The target is the glutamine amidotransferase domain of GMP synthase from Nitrososphaerota.

Target sequence: MLLLLDNGSIFTRQIADLLHAAGAIFRRVSPAELGPDDAARFDSYILSGRRRNDAAVNAFNSRIIRHALSRGKPLLGICYGAEIMALTLGGTIRRTGARRGYGSVRVHGDNPLCGGEVTVFESHSFEIARLAGPVVGLASSSACEHEMIHARGSKMYGTQFHPEMSDDGRGMIRRFLSV

Starting nanobody, numbered sequentially rather than by an antibody scheme: QVQLVESGGGPVEAGGSLRLSCAASGRIDESYGFAWFRQAPGKEREFLSVLYWDFGLASIADSVKGRFTMSRDPAKITVYLQMNGLKPEDTAVYYCAAADSSRWSDARKPSDYADWGQGTQVTVSS

Here is the predicted structure of the unmutated complex.
């Protein structure tokens, strides 16, 4: 069973609709609806973007990321979820000017989700600055060096963009279901 | 723009623990980060950790991962460095630093930080 962790993104409905259409067995829940150990019973994870900063939500997402890494479980972090993944695994983030709109991303790292040049939707005001430990970059754009990240030796991926909001991106989510 | 005061340094035996504090005063924006660096005699300043104030999360350098943790108390506007399993090679002056994250390159360089404390000495005896 997949956990769709709803951190309050205005785009989380699009993720849920895609999972329904794909026939995935999942639960969509907010961090406030789960006890500290409840997330560990899921087999895979999608971490949504966020609307509002909340330190308890950040800590909860960080805990799920560490759990998924230690147990070899698939995880996809979207926007905020990718930023927390990078931070949790020893990287850094930084504030940038607000970015919103469609753009082109070049995939330069071999991976099961995508390749070549893809069109994606961006909506963020922080970005991943430094990768650390096993985390490598898979894709970049002219505006953002780390559009897609991966922890080597794991089934964990992060996207700075919102894959739920474009045709190419929705393909990435569908393929993530088979990781 | 932000004033920083470290405390909690001192002598400690190898294997011991110490908790450093860094009290901040001034305005802290939502994108502010606080870092700990240390400088051993004759060495350059070494990055240890950065805490993103509003996020409440920290990133820890590999060299001290598992022994050091960084935390905050928002009511006291204070960040902490908890140091466990101390070794003689941890002997250094420990510095607190702060900056708005919009201005830094990767948060790991001393040049990324605008405000610095005066430092607190940690001496680990064998």

All structures and outcomes here are computed predictions, and none has been confirmed by experiment.

## Variant 1

The binder receives S31N and V50T. S31, in CDR1, rests against target R95 and F126, while V50, in CDR2, grazes target T92. Computed binding goes down sharply from the starting design, which remains the incumbent. No reliable complex is predicted, so contacts cannot explain the loss.

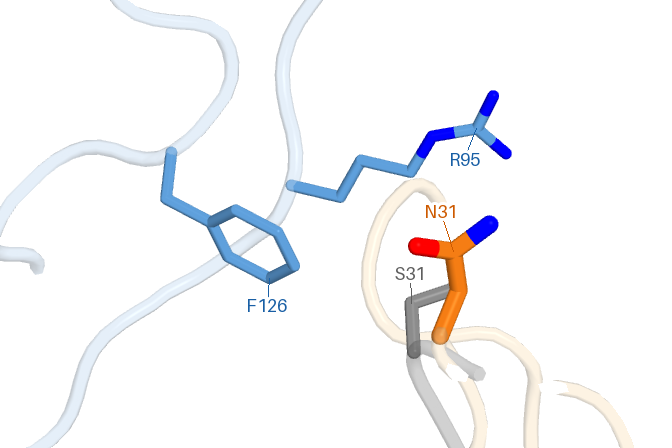
S31N is shown with the old side chain in gray, the new one in orange, and target R95 and F126 in blue. The close-ups each come from a single predicted structure, whose polar contacts are dashed; some don't hold up in repeat predictions, and the text doesn't count them.

## Variant 2

Y52D and S59P both alter CDR2. Y52 lies against target L87, T92 and I93 and hydrogen-bonds to the I93 backbone; S59 hydrogen-bonds to the backbone of target G90 and G91. Computed binding drops steeply, and the binder's placement becomes uncertain. Aspartate lacks the ring and proline cannot donate a hydrogen bond, so either edit could be responsible.

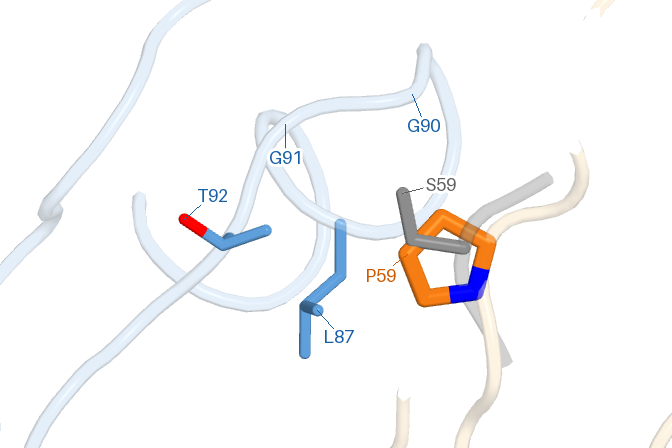
S59P appears beside target L87, G90, G91 and T92.

## Variant 3

This variant combines G33A, F55W and L57I. G33 has no stable target contact. F55 sits among target R50, I84, I93 and F126, and L57 meets the target's helical residues N58, S62, I84 and L87. Computed binding goes up, making this the incumbent.

W55 keeps the old contacts, including a hydrogen bond from its backbone to target N58, and adds target Y80 and L87. I57 loses target S62, and A33 still has no steady partner. The larger ring plausibly fills a mostly hydrophobic pocket better, although its contribution is not isolated.

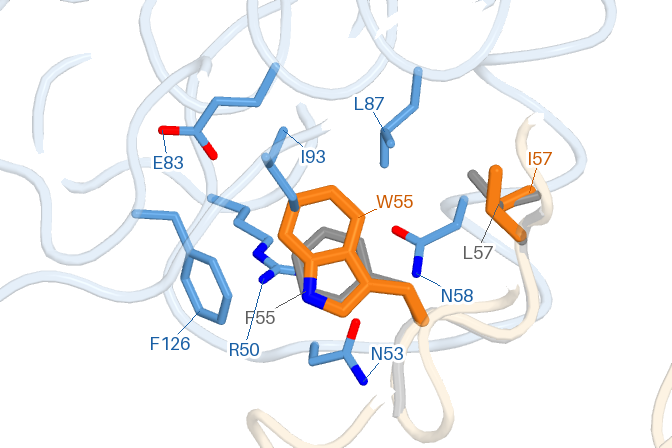
F55W and L57I are drawn with target residues including R50, N58, L87, I93 and F126.

## Variant 4

S101T and W104F change CDR3, where S101 and W104 hydrogen-bond to the target backbone at R95 and I93, respectively. Computed binding rises, and both edits are carried forward. T101 preserves its hydrogen bond, F104 gives one up, and both now lean on target R94. Added packing along that arginine may outweigh the lost bond.

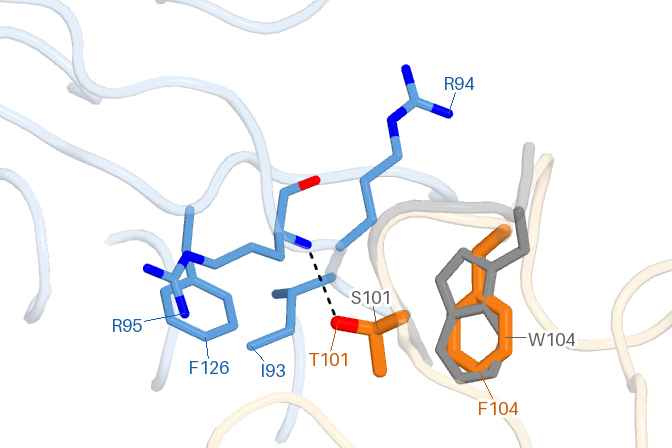
S101T and W104F are shown near target I93, R94, R95 and F126.

## Variant 5

The edits are I57Y, T101S and S102P. I57 touches target N58, I84 and L87, while T101 and S102 lie along target R94 and R95. The result is a large fall in computed binding, with no dependable pose. Serine at 101 was accommodated earlier, so likelier causes are tyrosine crowding the target helices or proline distorting CDR3.

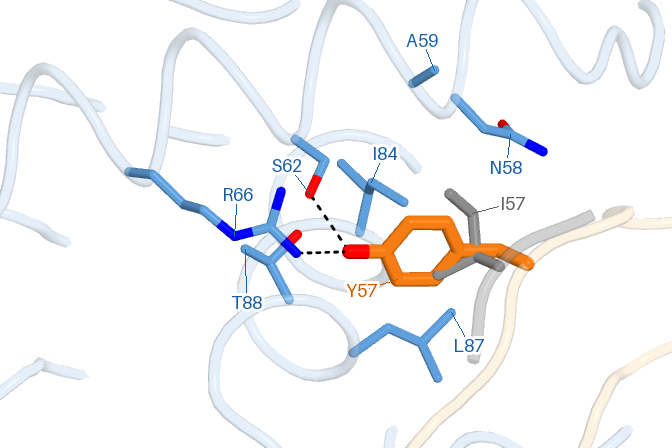
I57Y is drawn among target residues including N58, S62, I84 and L87.

## Variant 6

S105L, D106W and A107Y replace consecutive CDR3 residues. The backbones of S105 and D106 hydrogen-bond to target R94 and T92, respectively; D106 also forms a salt bridge with target R130, and A107 touches target T92. Computed binding goes far down, and no clear docking emerges. Removing the charge while adding bulk probably disrupts this loop's fit.

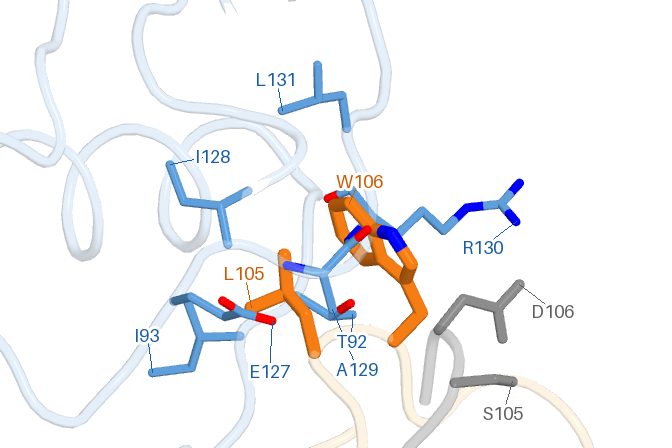
D106W and S105L are overlaid on the incumbent's pose near target T92, I93 and R130.

## Variant 7

V50M and A58V enlarge CDR2 residues that only brush target T92 and L87, respectively. Computed binding falls markedly. Neither gains contact, and although binder D54 adds a hydrogen bond to target N53, S59 loses its bonds to target G90 and G91, and S105 its bond to target R94. The extra volume may displace neighboring binder residues.

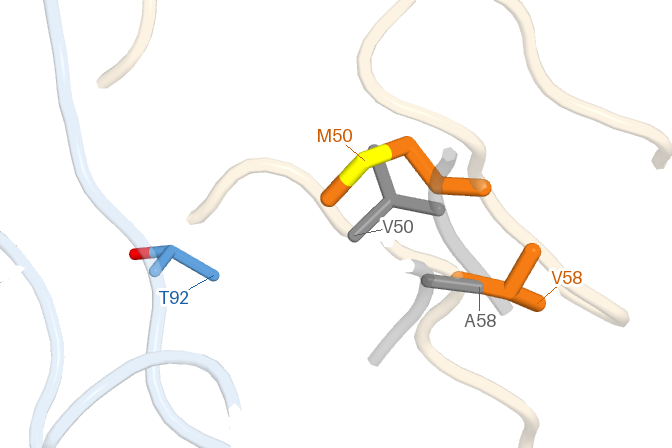
V50M and A58V appear with target T92.

## Variant 8

S102G and D106G remove side chains that contact target R95 and R130, respectively. The pair sends computed binding well below the incumbent's. G106 retains the backbone hydrogen bond to target T92 but loses the salt bridge and packing with R130, and G102 hardly reaches R95. These losses, perhaps with greater loop flexibility, likely account for the decline.

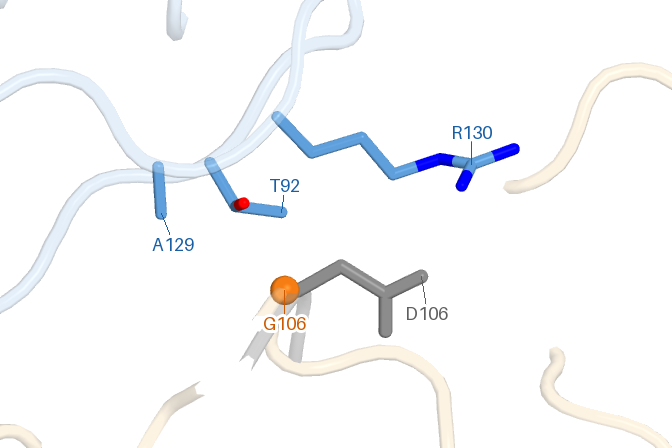
D106G is shown with target T92, A129 and R130.

## Variant 9

I57L restores the original leucine where isoleucine touches target N58, I84 and L87, and A107G removes a methyl group resting on target T92. Computed binding goes up, and this variant becomes the incumbent. L57 trades target I84 for S62, G107 only skims T92, and binder S31 regains target F126. Leucine's shape may suit the helical surface better, or glycine may relax CDR3; the two effects are not separated.

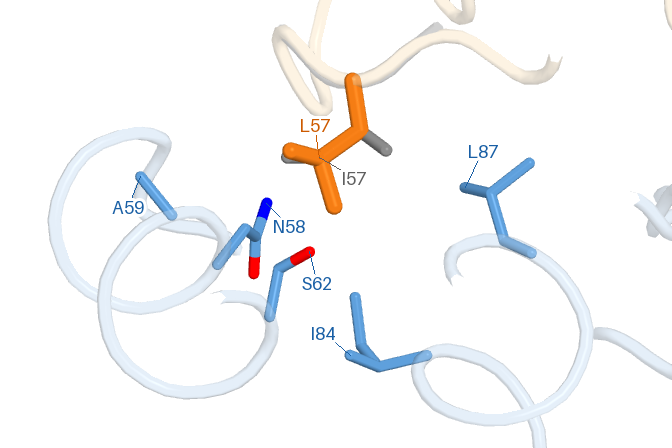
I57L is drawn against target N58, A59, S62, I84 and L87.

## Variant 10

S31T, T101E and F104M come together. S31 contacts target R95 and F126, while T101 and F104 both lie against target R94. Computed binding goes down. E101 gains a salt bridge with target R95 and contact with F126, but T31 loses F126, and neither E101 nor M104 sits firmly against R94. The new charge pair apparently does not repay the lost packing.

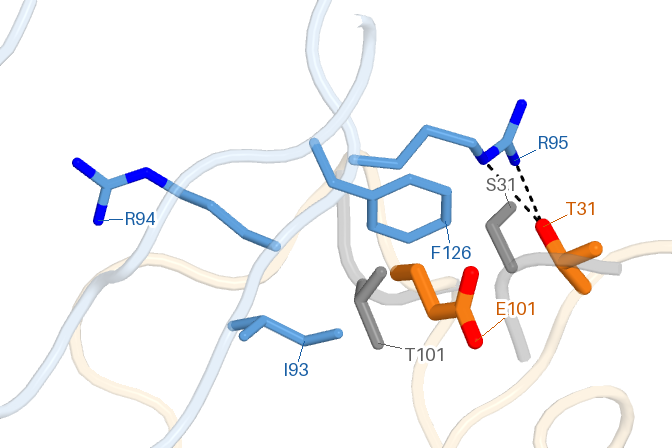
T101E and S31T appear beside target I93, R94, R95 and F126.

## Variant 11

Y52S, T101I and S105N alter residues that hydrogen-bond along one target strand, at I93, R95 and R94, respectively. Computed binding drops heavily, leaving no trustworthy model of the complex. Serine is probably too short to replace the tyrosine against target L87 and I93, though the other edits may contribute.

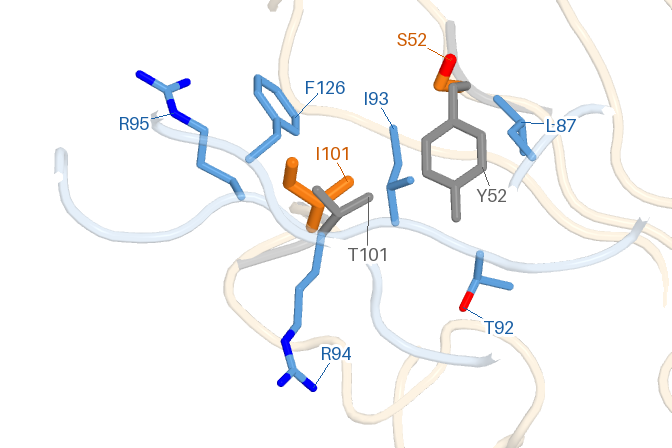
T101I and Y52S are overlaid on the incumbent's pose near target L87, I93, R94 and R95.

## Variant 12

S31I changes the serine beside target R95 and F126, and L57W the leucine beside target N58, S62 and L87. A steep decrease in computed binding follows, and the binder cannot be placed reliably. Together with variant 5, this suggests that position 57 has little room for an aromatic ring, although neither edit is tested alone.

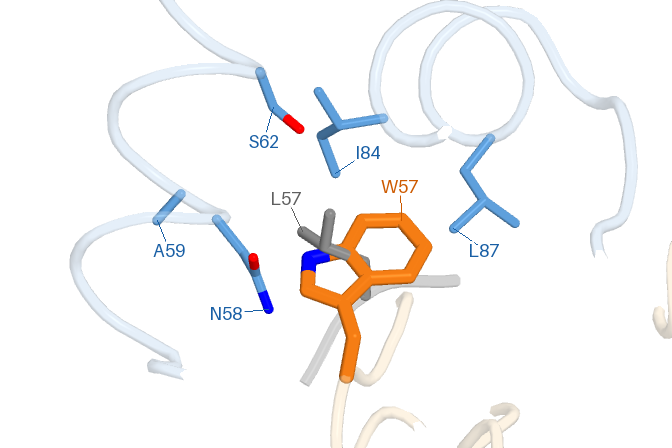
L57W is shown with target N58, A59, S62, I84 and L87.

## Variant 13

This variant carries E30A, Y52D and D106Y. E30 grazes target R95, Y52 engages target L87 and I93, and D106 pairs with target R130. Computed binding goes down greatly, with no well-defined pose. Losing both the ring at 52 and the charge at 106 is a likelier cause than the peripheral E30A.

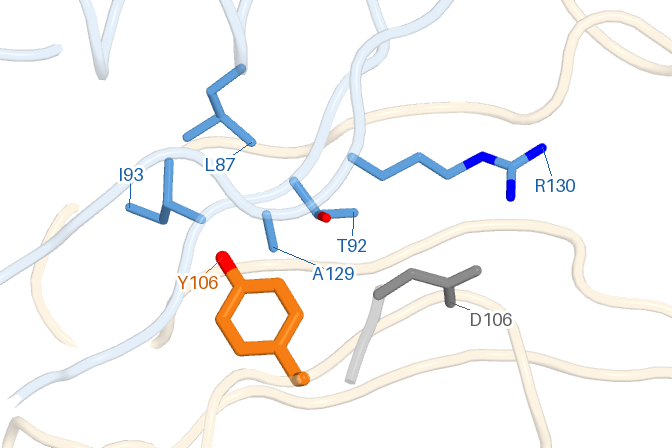
D106Y is overlaid on the incumbent's pose near target T92, A129 and R130.

## Variant 14

The edits are S31E and S59G. S31 touches target R95 and F126; S59 rests on target G90 and hydrogen-bonds to the G91 backbone. Computed binding falls far below the incumbent's. E31 keeps only R95, G59 loses the loop contacts, and the pose shifts, moving binder Y52 from target L87 and I93 to R94, R95 and F126. S59 may help hold CDR2 in register, though E31 could also drive the shift.

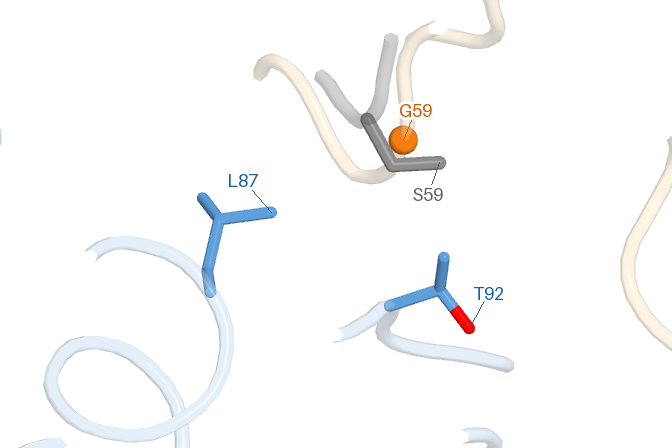
S59G appears near target L87 and T92, with the incumbent overlaid on the variant's pose.

## Variant 15

Y52W and D106W replace the tyrosine against target L87 and I93 and the aspartate paired with target R130. Computed binding goes down by a wide margin. W52 keeps the tyrosine's contacts and adds target T92, while W106 still touches R130 but forms no salt bridge. Binder S31 also loses target F126. The missing charge is a plausible cause, as in variant 8, but a cost from W52 cannot be excluded.

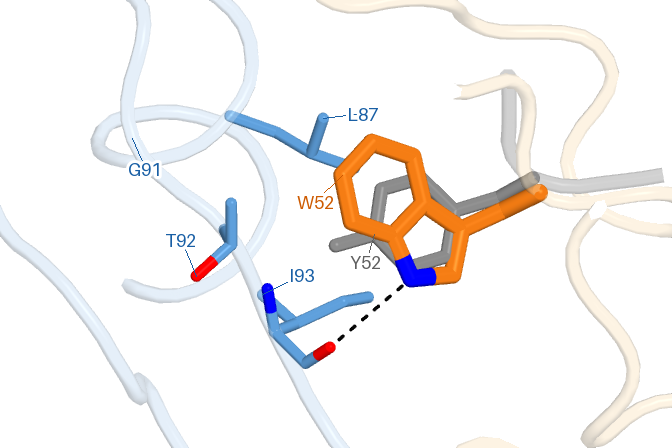
Y52W is drawn with target L87, G91, T92 and I93.

## What the predictions favor

The best design is variant 9, which differs from the start by G33A, F55W, S101T, W104F and A107G. Its computed binding is far above the starting design's, and its interface is predicted with confidence.

Final sequence: QVQLVESGGGPVEAGGSLRLSCAASGRIDESYAFAWFRQAPGKEREFLSVLYWDWGLASIADSVKGRFTMSRDPAKITVYLQMNGLKPEDTAVYYCAAADTSRFSDGRKPSDYADWGQGTQVTVSS

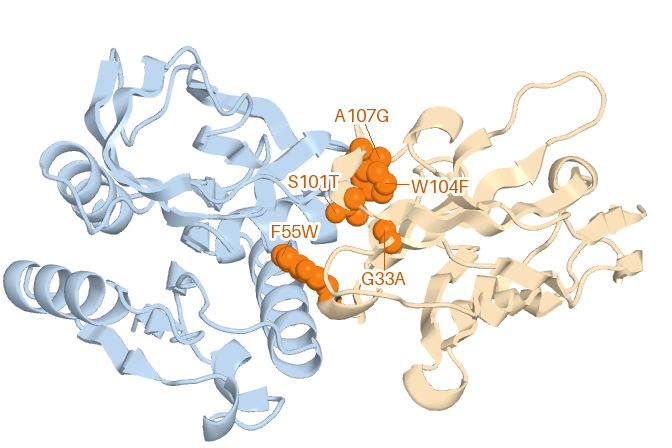
The final complex shows the target in pale blue and the binder in pale orange, with side chains that differ from the start as orange spheres.

In CDR2, the predictions favor tryptophan at 55 for the pocket around target Y80, I84, I93 and F126, and a medium-sized aliphatic residue such as leucine at 57. They also favor tyrosine at 52 and serine at 59, which hydrogen-bond to the target backbone.

In CDR3, they favor threonine at 101 together with phenylalanine at 104 against target R94, and aspartate at 106 opposite target R130. In CDR1, a small serine at 31 suits target R95 and F126. Every variant that replaces binder S31, Y52, S59 or D106 lowers computed binding.

The predictions argue against losing the charge at 106, aromatic rings at 57, extra bulk at 50 and 58, and proline at 59 or 102. Because every variant combines edits, these preferences for individual positions remain inferences.